# Reading a nanobody interface with a bacterial DUF488 protein

The starting design is a nanobody that rests its three binding loops, CDR1 to CDR3, against a bacterial DUF488 domain-containing protein. Nothing here was measured in a lab: both the structures and the effect of each change are computer predictions.

Target sequence: MIRIKRVYEAPAPDDGPRFLVDRLWPRGLKKEELQLAGWLKEVAPSDALRHWFGHDSAKWEEFCQRYYAELETNSVAWQPLLDMARRQSITLLCSAHDKEHNNAVALRLFLESRIDDGH

Starting nanobody: EVQLVESGGGLVQPGGSLRLSCAASGRIFDILSMGWYRQAPGKGRELVAGITGEVGLIGYADSVKGRFTISRDNAKNTLYLQMNSLRPEDTAVYYCAFMIIRDPDDPGDTEDYWGQGTLVTVSS

Co-folded model of the target and the binder:
């Protein structure tokens, strides 16, 4: 239900609403190229956390814990996204090169844990 | 140059209602998000309600859910906050904020604009 794509991957019909979840706009892309339902800067990790993480996969587990703490104090930003994800497929877009250890993956895990309360 | 002007604040009794408005003027290409923030004496500024994206994702702080309603009129670039069932703890200066794209050819060039604030006092 929650897909992740890099901003350079082609849109697909089953993406559903598409959201950019990075704090920074991807270089070289115009708005119309992304077909965004929204740019959700407020759900992205803080600048301090992003700089501390520095795409260092050795910090992944601590990054997730610190990011989830940020999200828990900012439910205004993500609760509507969770509500939409319960009703339909959505796609989270990011520019990170590491497809396994990035903020979109962390956000999906956070949201999925809250959807899976019936399992 | 974008300017935001809030209105609608005032003194009300507990249980009362107020409707805040925030009108944006100036050259606006694209609005990424709109929000109402508040700052009570001795506290930091907190996000109360926000609308994000063209799809219009609306979120509320837990303290105001069911009592406050955010809405917008995109044709007038105006943001509203209907505040019902007001409580003394809602007393604060309320600010609207828009995040906009400054340059349509560079969507990453964004800027936050803030109003001057409007005081809401809830007291008997």
């Amino acid at each position: 239900m929650i897909r992740i794509k890099r901003v350079y991957e082609a849109p697909a019909p089953d993406d559903g609403p598409r959201f950019l979840v990075d704090r920074l706009w991807p270089r070289g892309l115009k708005k119309e190229e992304l077909q965004l339902a929204g740019w959700l800067k407020e759900v992205a990790p803080s600048d301090a956390l992003r700089h501390w993480f520095g795409h260092d996969s050795a910090k992944w587990e601590e990054f997730c814990q610190r990011y989830y703490a940020e999200l828990e104090t900012n439910s205004v930003a993500w609760q509507p996204l969770l509500d939409m994800a319960r009703r339909q497929s959505i796609t989270l877009l990011c520019s990170a090169h590491d497809k396994e250890h990035n903020n979109a993956v962390a956000l999906r895990l956070f949201l999925e844990s809250r959807i899976d309360d019936g399992h | 140059e974008v300017q935001l002007v809030e209105s609608g604040g005032g003194l009300v009794q507990p249980g009362g209602s107020l409707r805040l408005s925030c009108a944006a003027s100036g050259r606006i290409f694209d609005i990424l998000s709109m929000g109402w923030y508040r700052q009570a004496p001795g506290k930091g500024r907190e996000l109360v309600a926000g609308i994000t994206g063209e799809v219009g994702l609306i979120g509320y702080a837990d303290s105001v859910k069911g009592r406050f309603t955010i809405s917008r009129d995109n044709a007038k670039n105006t943001l509203y906050l209907q505040m019902n069932s007001l409580r003394p703890e809602d007393t604060a200066v309320y600010y609207c904020a828009f995040m906009i794209i400054r340059d349509p050819d560079d969507p990453g060039d964004t800027e936050d604009y803030w109003g001057q604030g409007t005081l809401v006092t809830v007291s008997s």

Numbering runs sequentially along each chain, without an antibody scheme. CDR2 lies against the target's Phe19, Ala37, Leu40 and Pro80, and framework residue Leu47 touches target Val76. CDR1 meets target Lys31 and Trp39, while CDR3 reaches target Trp25, Trp39 and Lys41.

Each mutant carries substitutions in the nanobody and is compared with the parent sequence, meaning the best design up to that point.

## CDR2 and the surrounding loops

What does V55D do, given that binder Val55 packs against target Phe19 and Ala37 and shares a backbone hydrogen bond with Ala37?

It is predicted to diminish binding sharply, and the mutant has no reliable docked position. Burying a carboxylate against nonpolar groups is probably costly, since it gives up water and gains no partner.

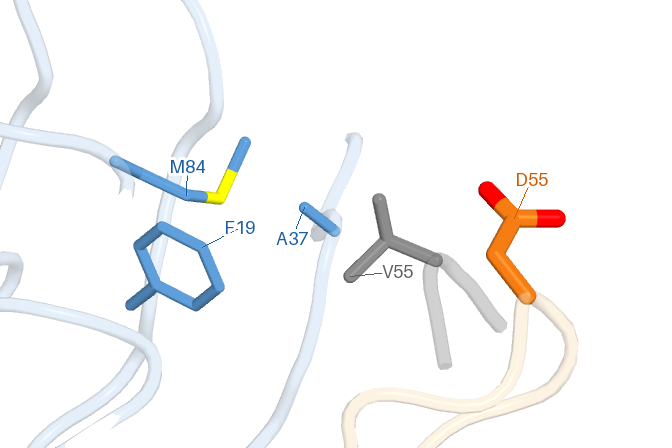
V55D near target Phe19, Ala37 and Met84, with the old side chain in gray, the new one in orange and target residues in blue. In every panel, a dashed line is a polar contact in that particular model; the text goes by what most predictions agree on, which may be fewer bonds.

In CDR3, binder Pro107 rests on target Trp25. How does P107T fare?

The predicted effect is negative, and the placement becomes uncertain. Proline stacks well on aromatic rings and stiffens a loop, so threonine may sacrifice both advantages.

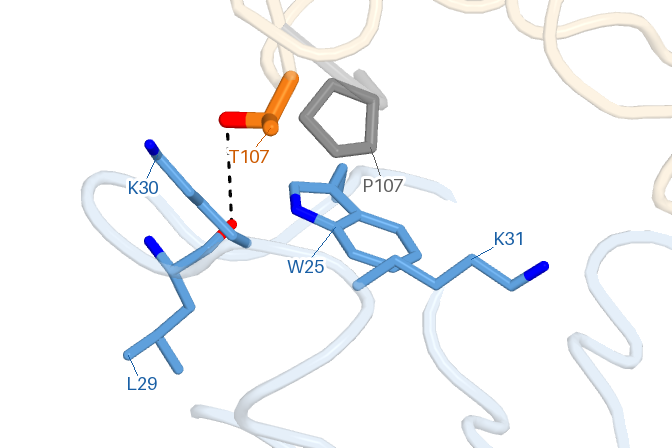
P107T with target Trp25, Leu29, Lys30 and Lys31.

Binder Glu54 hydrogen-bonds to target Ala37, backbone to backbone. What follows from E54R?

This substitution is predicted to diminish binding, leaving no dependable pose. Arginine can make the same backbone bond, so the original contact does not explain the loss.

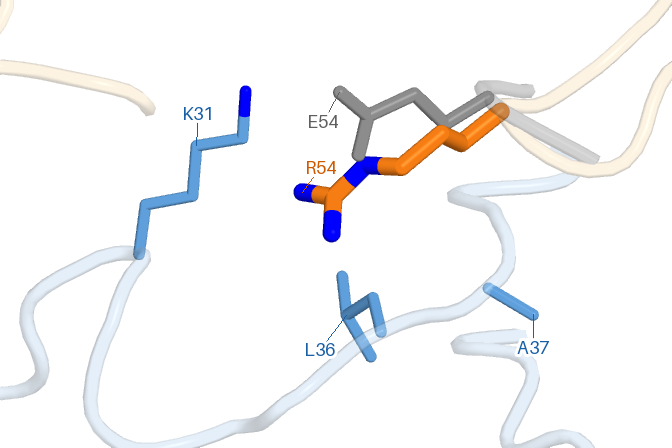
E54R beside target Lys31, Leu36 and Ala37.

Binder Gly59 only grazes target Val76 and Pro80. What happens with G59L?

The predicted effect is strongly negative, with no settled arrangement of the complex. A glycine's light contact need not mean spare room: leucine may crowd the target's helix or disturb CDR2.

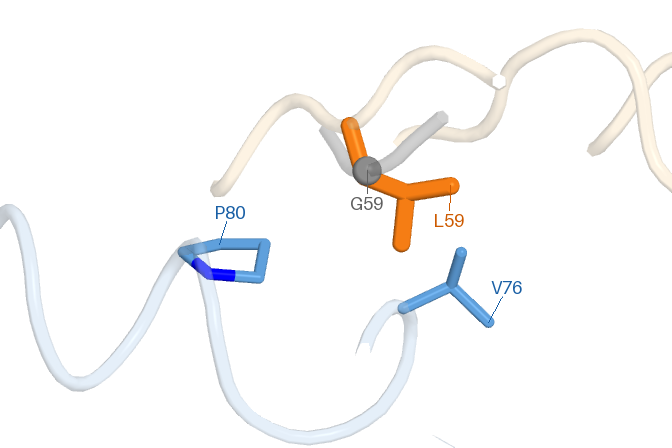
G59L next to target Val76 and Pro80.

How do L57Q, I58F, M99I and G108V act together? Binder Leu57 packs on target Phe19, Leu40 and Pro80, and binder Met99 on target Lys41. Binder Ile58 brushes target Pro80, as binder Gly108 does target Trp25 and Trp39.

The set is predicted to diminish binding greatly, and no trustworthy pose emerges. Polar glutamine on a hydrophobic patch is a plausible cause, though no substitution is isolated.

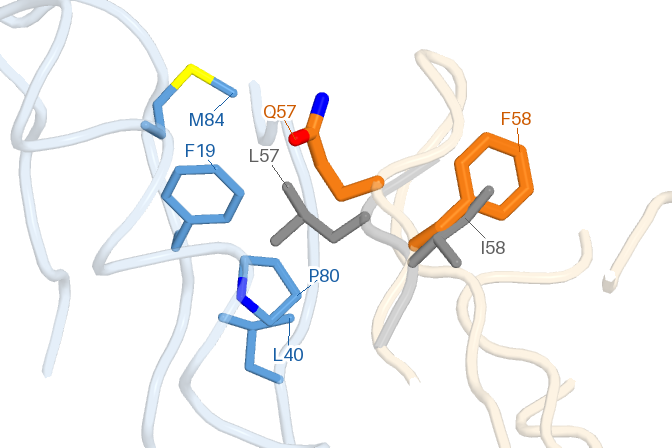
L57Q and I58F with target Phe19, Leu40, Pro80 and Met84.

What about L32I, G53S, V55M and G59M? Binder Leu32 leans on target Trp39, and binder Val55 on target Phe19 and Ala37. Binder Gly53 skims target Ala37 and Gly38, while binder Gly59 skims target Val76 and Pro80.

The predicted effect is again strongly negative, and the docking is unresolved. Added bulk in CDR2 may be responsible, which would agree with G59L, but the blame cannot be divided.

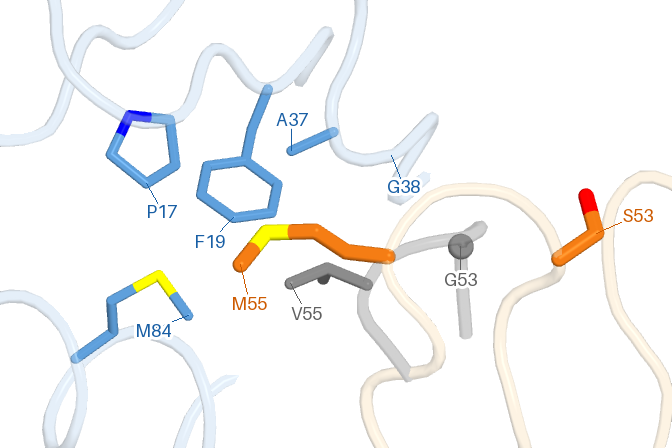
V55M and G53S among target Pro17, Phe19, Ala37, Gly38 and Met84.

What does E54T do at the position where the binder's backbone pairs with target Ala37?

On this parent sequence it is predicted to diminish binding severely, with no credible pose. Threonine keeps the necessary backbone groups, so the reason is unclear.

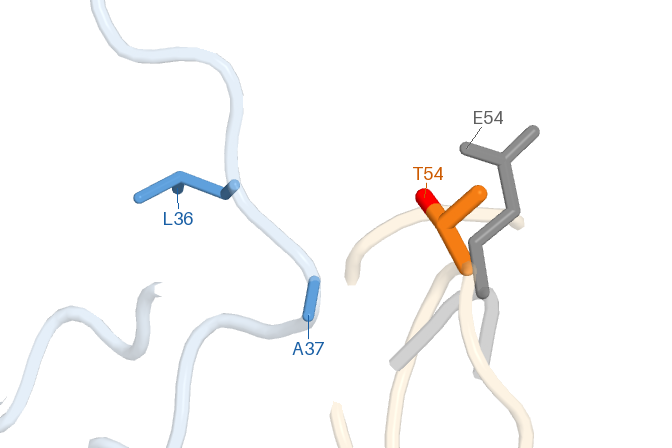
E54T alongside target Leu36 and Ala37.

## CDR3 and the target's charged residues

Binder Met99 lies against target Lys41. What is the effect of M99D?

It is predicted to boost binding, and this mutant becomes the parent sequence. Asp99 forms a salt bridge with target Lys41, which methionine could only pack against. That attraction apparently outweighs the nearby like charge of target Glu42.

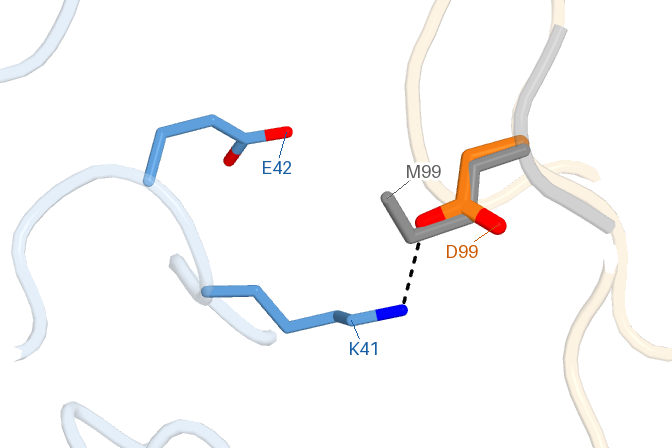
M99D facing target Lys41 and Glu42.

Binder Asp112 has no consistent contact with the target. Does D112E change anything?

The predicted effect is neutral, and the parent sequence stays. Glu112 forms salt bridges with target Arg23 and Lys41 but approaches target Glu42. Binder Leu32 gains packing on target Trp25 and Lys31, and binder Tyr37 a hydrogen bond to target Glu42.

Meanwhile, binder Glu54 loses its backbone bond and Val55 its packing with target Ala37, and binder Leu57 leaves target Leu40. The gains and losses seem to cancel.

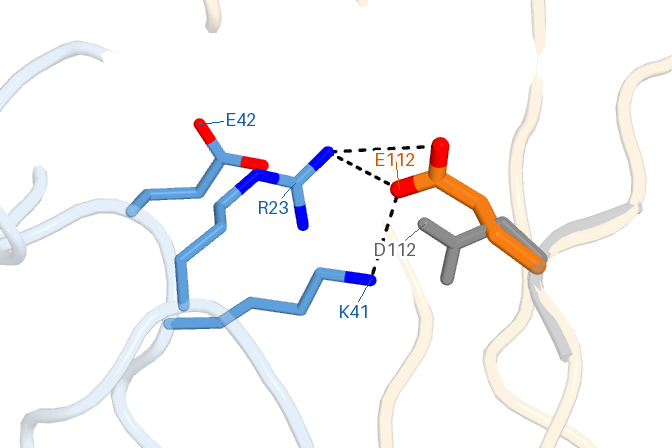
D112E with target Arg23, Lys41 and Glu42, the old binder overlaid on the new pose.

How does P107R alter the site where the binder's proline sits on target Trp25?

It is predicted to diminish binding. Arg107 hydrogen-bonds to the backbone of target Gly28, packs on target Gly28 and Lys30, and forms a salt bridge with target Glu33, though Lys30 shares its charge. Binder Asp30 and Leu32 also gain packing.

However, binder Glu54 and Thr110 lose their hydrogen bonds to target Ala37 and Lys41, and binder Leu57 slips off target Leu40. The new contacts probably cannot repay these losses and the missing proline stack.

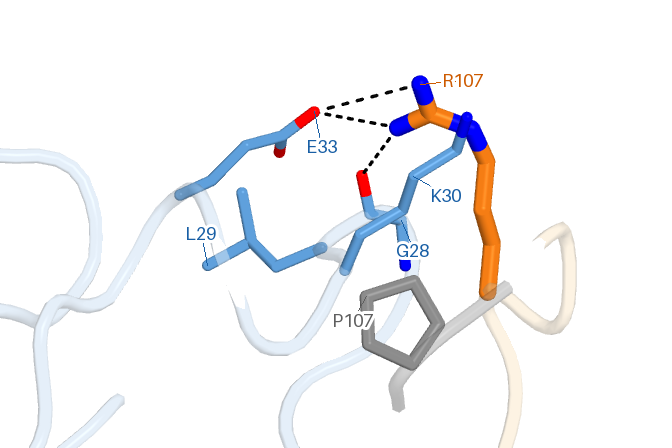
P107R with target Gly28, Leu29, Lys30 and Glu33, the old binder overlaid on the new pose.

## CDR1, CDR2 and the face around target Trp39

What comes of combining D30V, G50K, G59E and G108V? Binder Asp30 forms a salt bridge with target Lys31. The binder's glycines make glancing contacts: Gly50 with target Val76, Gly59 with target Val76 and Pro80, and Gly108 with target Trp25 and Trp39.

The predicted effect is strongly negative, and no convincing complex forms in the model. Removing the salt bridge or placing charges beside target Val76 could each contribute.

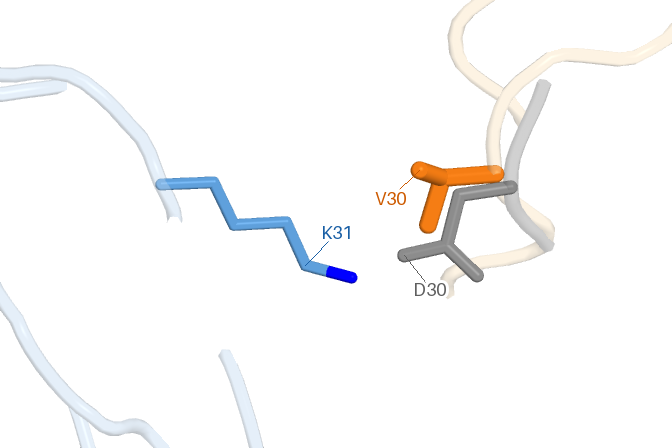
D30V near target Lys31, the mutant overlaid on the earlier design's pose.

With Asp99 now in the parent sequence, what does E54T do to the binder's backbone pairing with target Ala37?

Predicted binding is essentially unchanged, so Glu54 stays. Thr54 keeps the backbone bond and adds a side-chain hydrogen bond to the backbone of target Ala37. The contrast with the earlier E54T suggests that the Asp99 salt bridge makes the interface more forgiving.

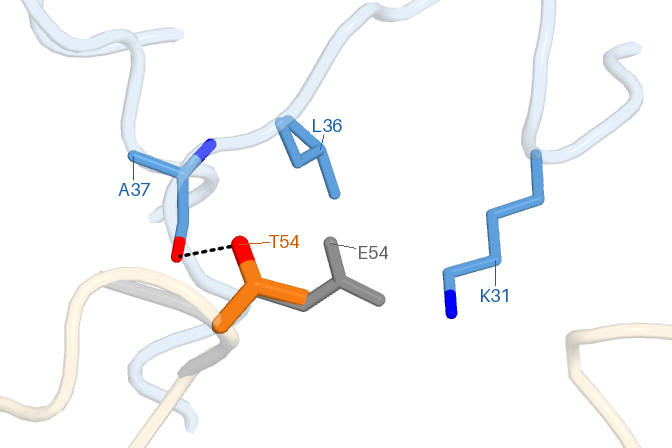
E54T with target Lys31, Leu36 and Ala37.

How do L32I, G50R, E54D and L57T fare together? Binder Leu32 packs on target Trp39, binder Gly50 brushes target Val76, and binder Glu54 pairs with target Ala37. Binder Leu57 covers target Phe19, Leu40, Pro80 and Met84.

They are predicted to diminish binding heavily, with no reliable pose. Threonine may cover the hydrophobic patch poorly, and arginine may suit target Val76 badly, but neither is tested alone.

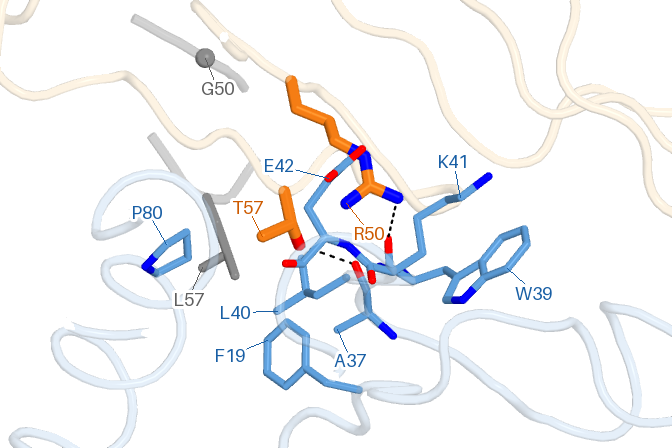
L57T and G50R with target Phe19, Ala37, Trp39, Leu40, Lys41, Glu42 and Pro80.

What is the result of D30E, E54K, I58Y and T110L? Binder Asp30 and Glu54 engage target Lys31 and Ala37, respectively, and binder Ile58 grazes target Pro80. Binder Thr110 packs on target Trp39 and hydrogen-bonds to target Lys41.

The predicted effect is large and negative, and the binder's position is left in doubt. Leucine lacks threonine's hydrogen-bonding hydroxyl, which is one possible cause among several.

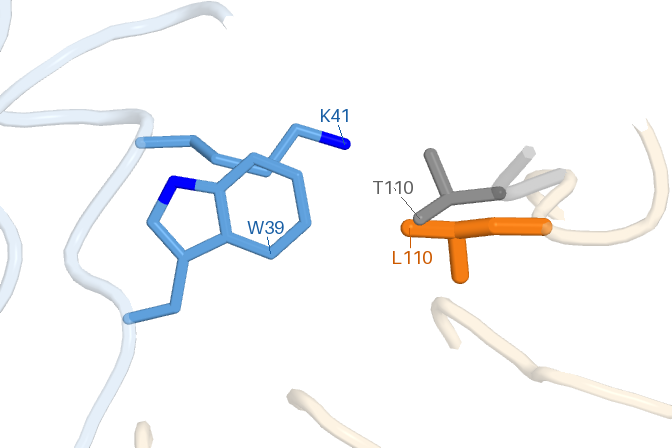
T110L beside target Trp39 and Lys41, the mutant overlaid on the earlier design's pose.

Binder Thr52 packs against target Leu40. What does T52K bring?

It is predicted to diminish binding. Lys52 still touches target Leu40 and adds packing and a salt bridge with target Glu42. These contacts do not explain the decline, although partly burying a charge may cost more than the pairing returns.

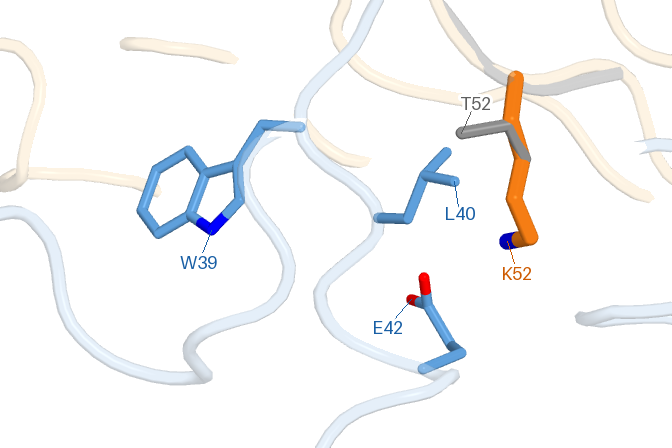
T52K with target Trp39, Leu40 and Glu42.

What happens with S33F, G50M, T52Q and D99E? Binder Ser33 and Gly50 lightly touch target Glu42 and Val76, respectively. Binder Thr52 packs on target Leu40, and binder Asp99 pairs with target Lys41 close to target Glu42.

The predicted effect is positive, and this mutant becomes the parent sequence. Phe33 packs on target Glu42, and Met50 on target Val76 and Ala77. Gln52 stays on target Leu40 and hydrogen-bonds to the backbone of target Ala77. Glu99 keeps the salt bridge, packs on target Lys41 and no longer sits close to target Glu42.

Fuller packing and less repulsion probably help, though no single substitution can take the credit.

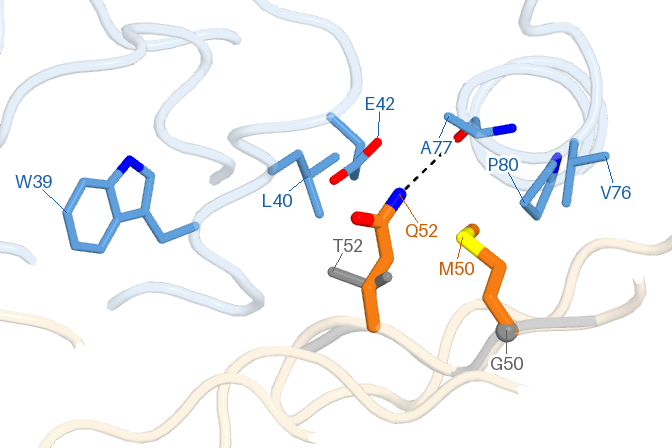
T52Q and G50M with target Trp39, Leu40, Glu42, Val76, Ala77 and Pro80.

## What the target asks of a binder

The best design carries S33F, G50M, T52Q and M99E, the last reached through Asp99. Its predicted binding is far better than the starting design's, although the modelled interface is only moderately certain.

Final nanobody: EVQLVESGGGLVQPGGSLRLSCAASGRIFDILFMGWYRQAPGKGRELVAMIQGEVGLIGYADSVKGRFTISRDNAKNTLYLQMNSLRPEDTAVYYCAFEIIRDPDDPGDTEDYWGQGTLVTVSS

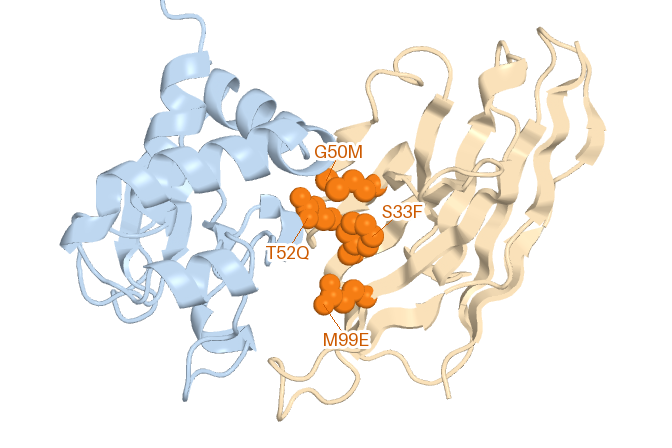
The whole final complex, with the target in pale blue, the binder in pale orange and side chains that differ from the start as orange spheres.

The predictions favor hydrophobic binder residues Val55 and Leu57 over the patch formed by target Phe19, Leu40, Pro80, Leu81 and Met84, with CDR2's backbone paired to target Ala37. They also favor an acidic residue at binder position 99 facing target Lys41, the only gain traced to a single substitution. Aromatic Phe33, nonpolar Met50 and neutral, polar Gln52 are supported as a group, together with Glu99.

Around this core, the favored binder keeps Asp30 at target Lys31, Leu47 at target Val76, Pro107 on target Trp25, and Leu32 and Thr110 on target Trp39. The predictions argue against aspartate at binder position 55, bulk at 59, replacing Pro107, and positive charges at 52 or 54. They do not reward extra salt bridges that come at the expense of CDR2's hold on target Ala37 and Leu40.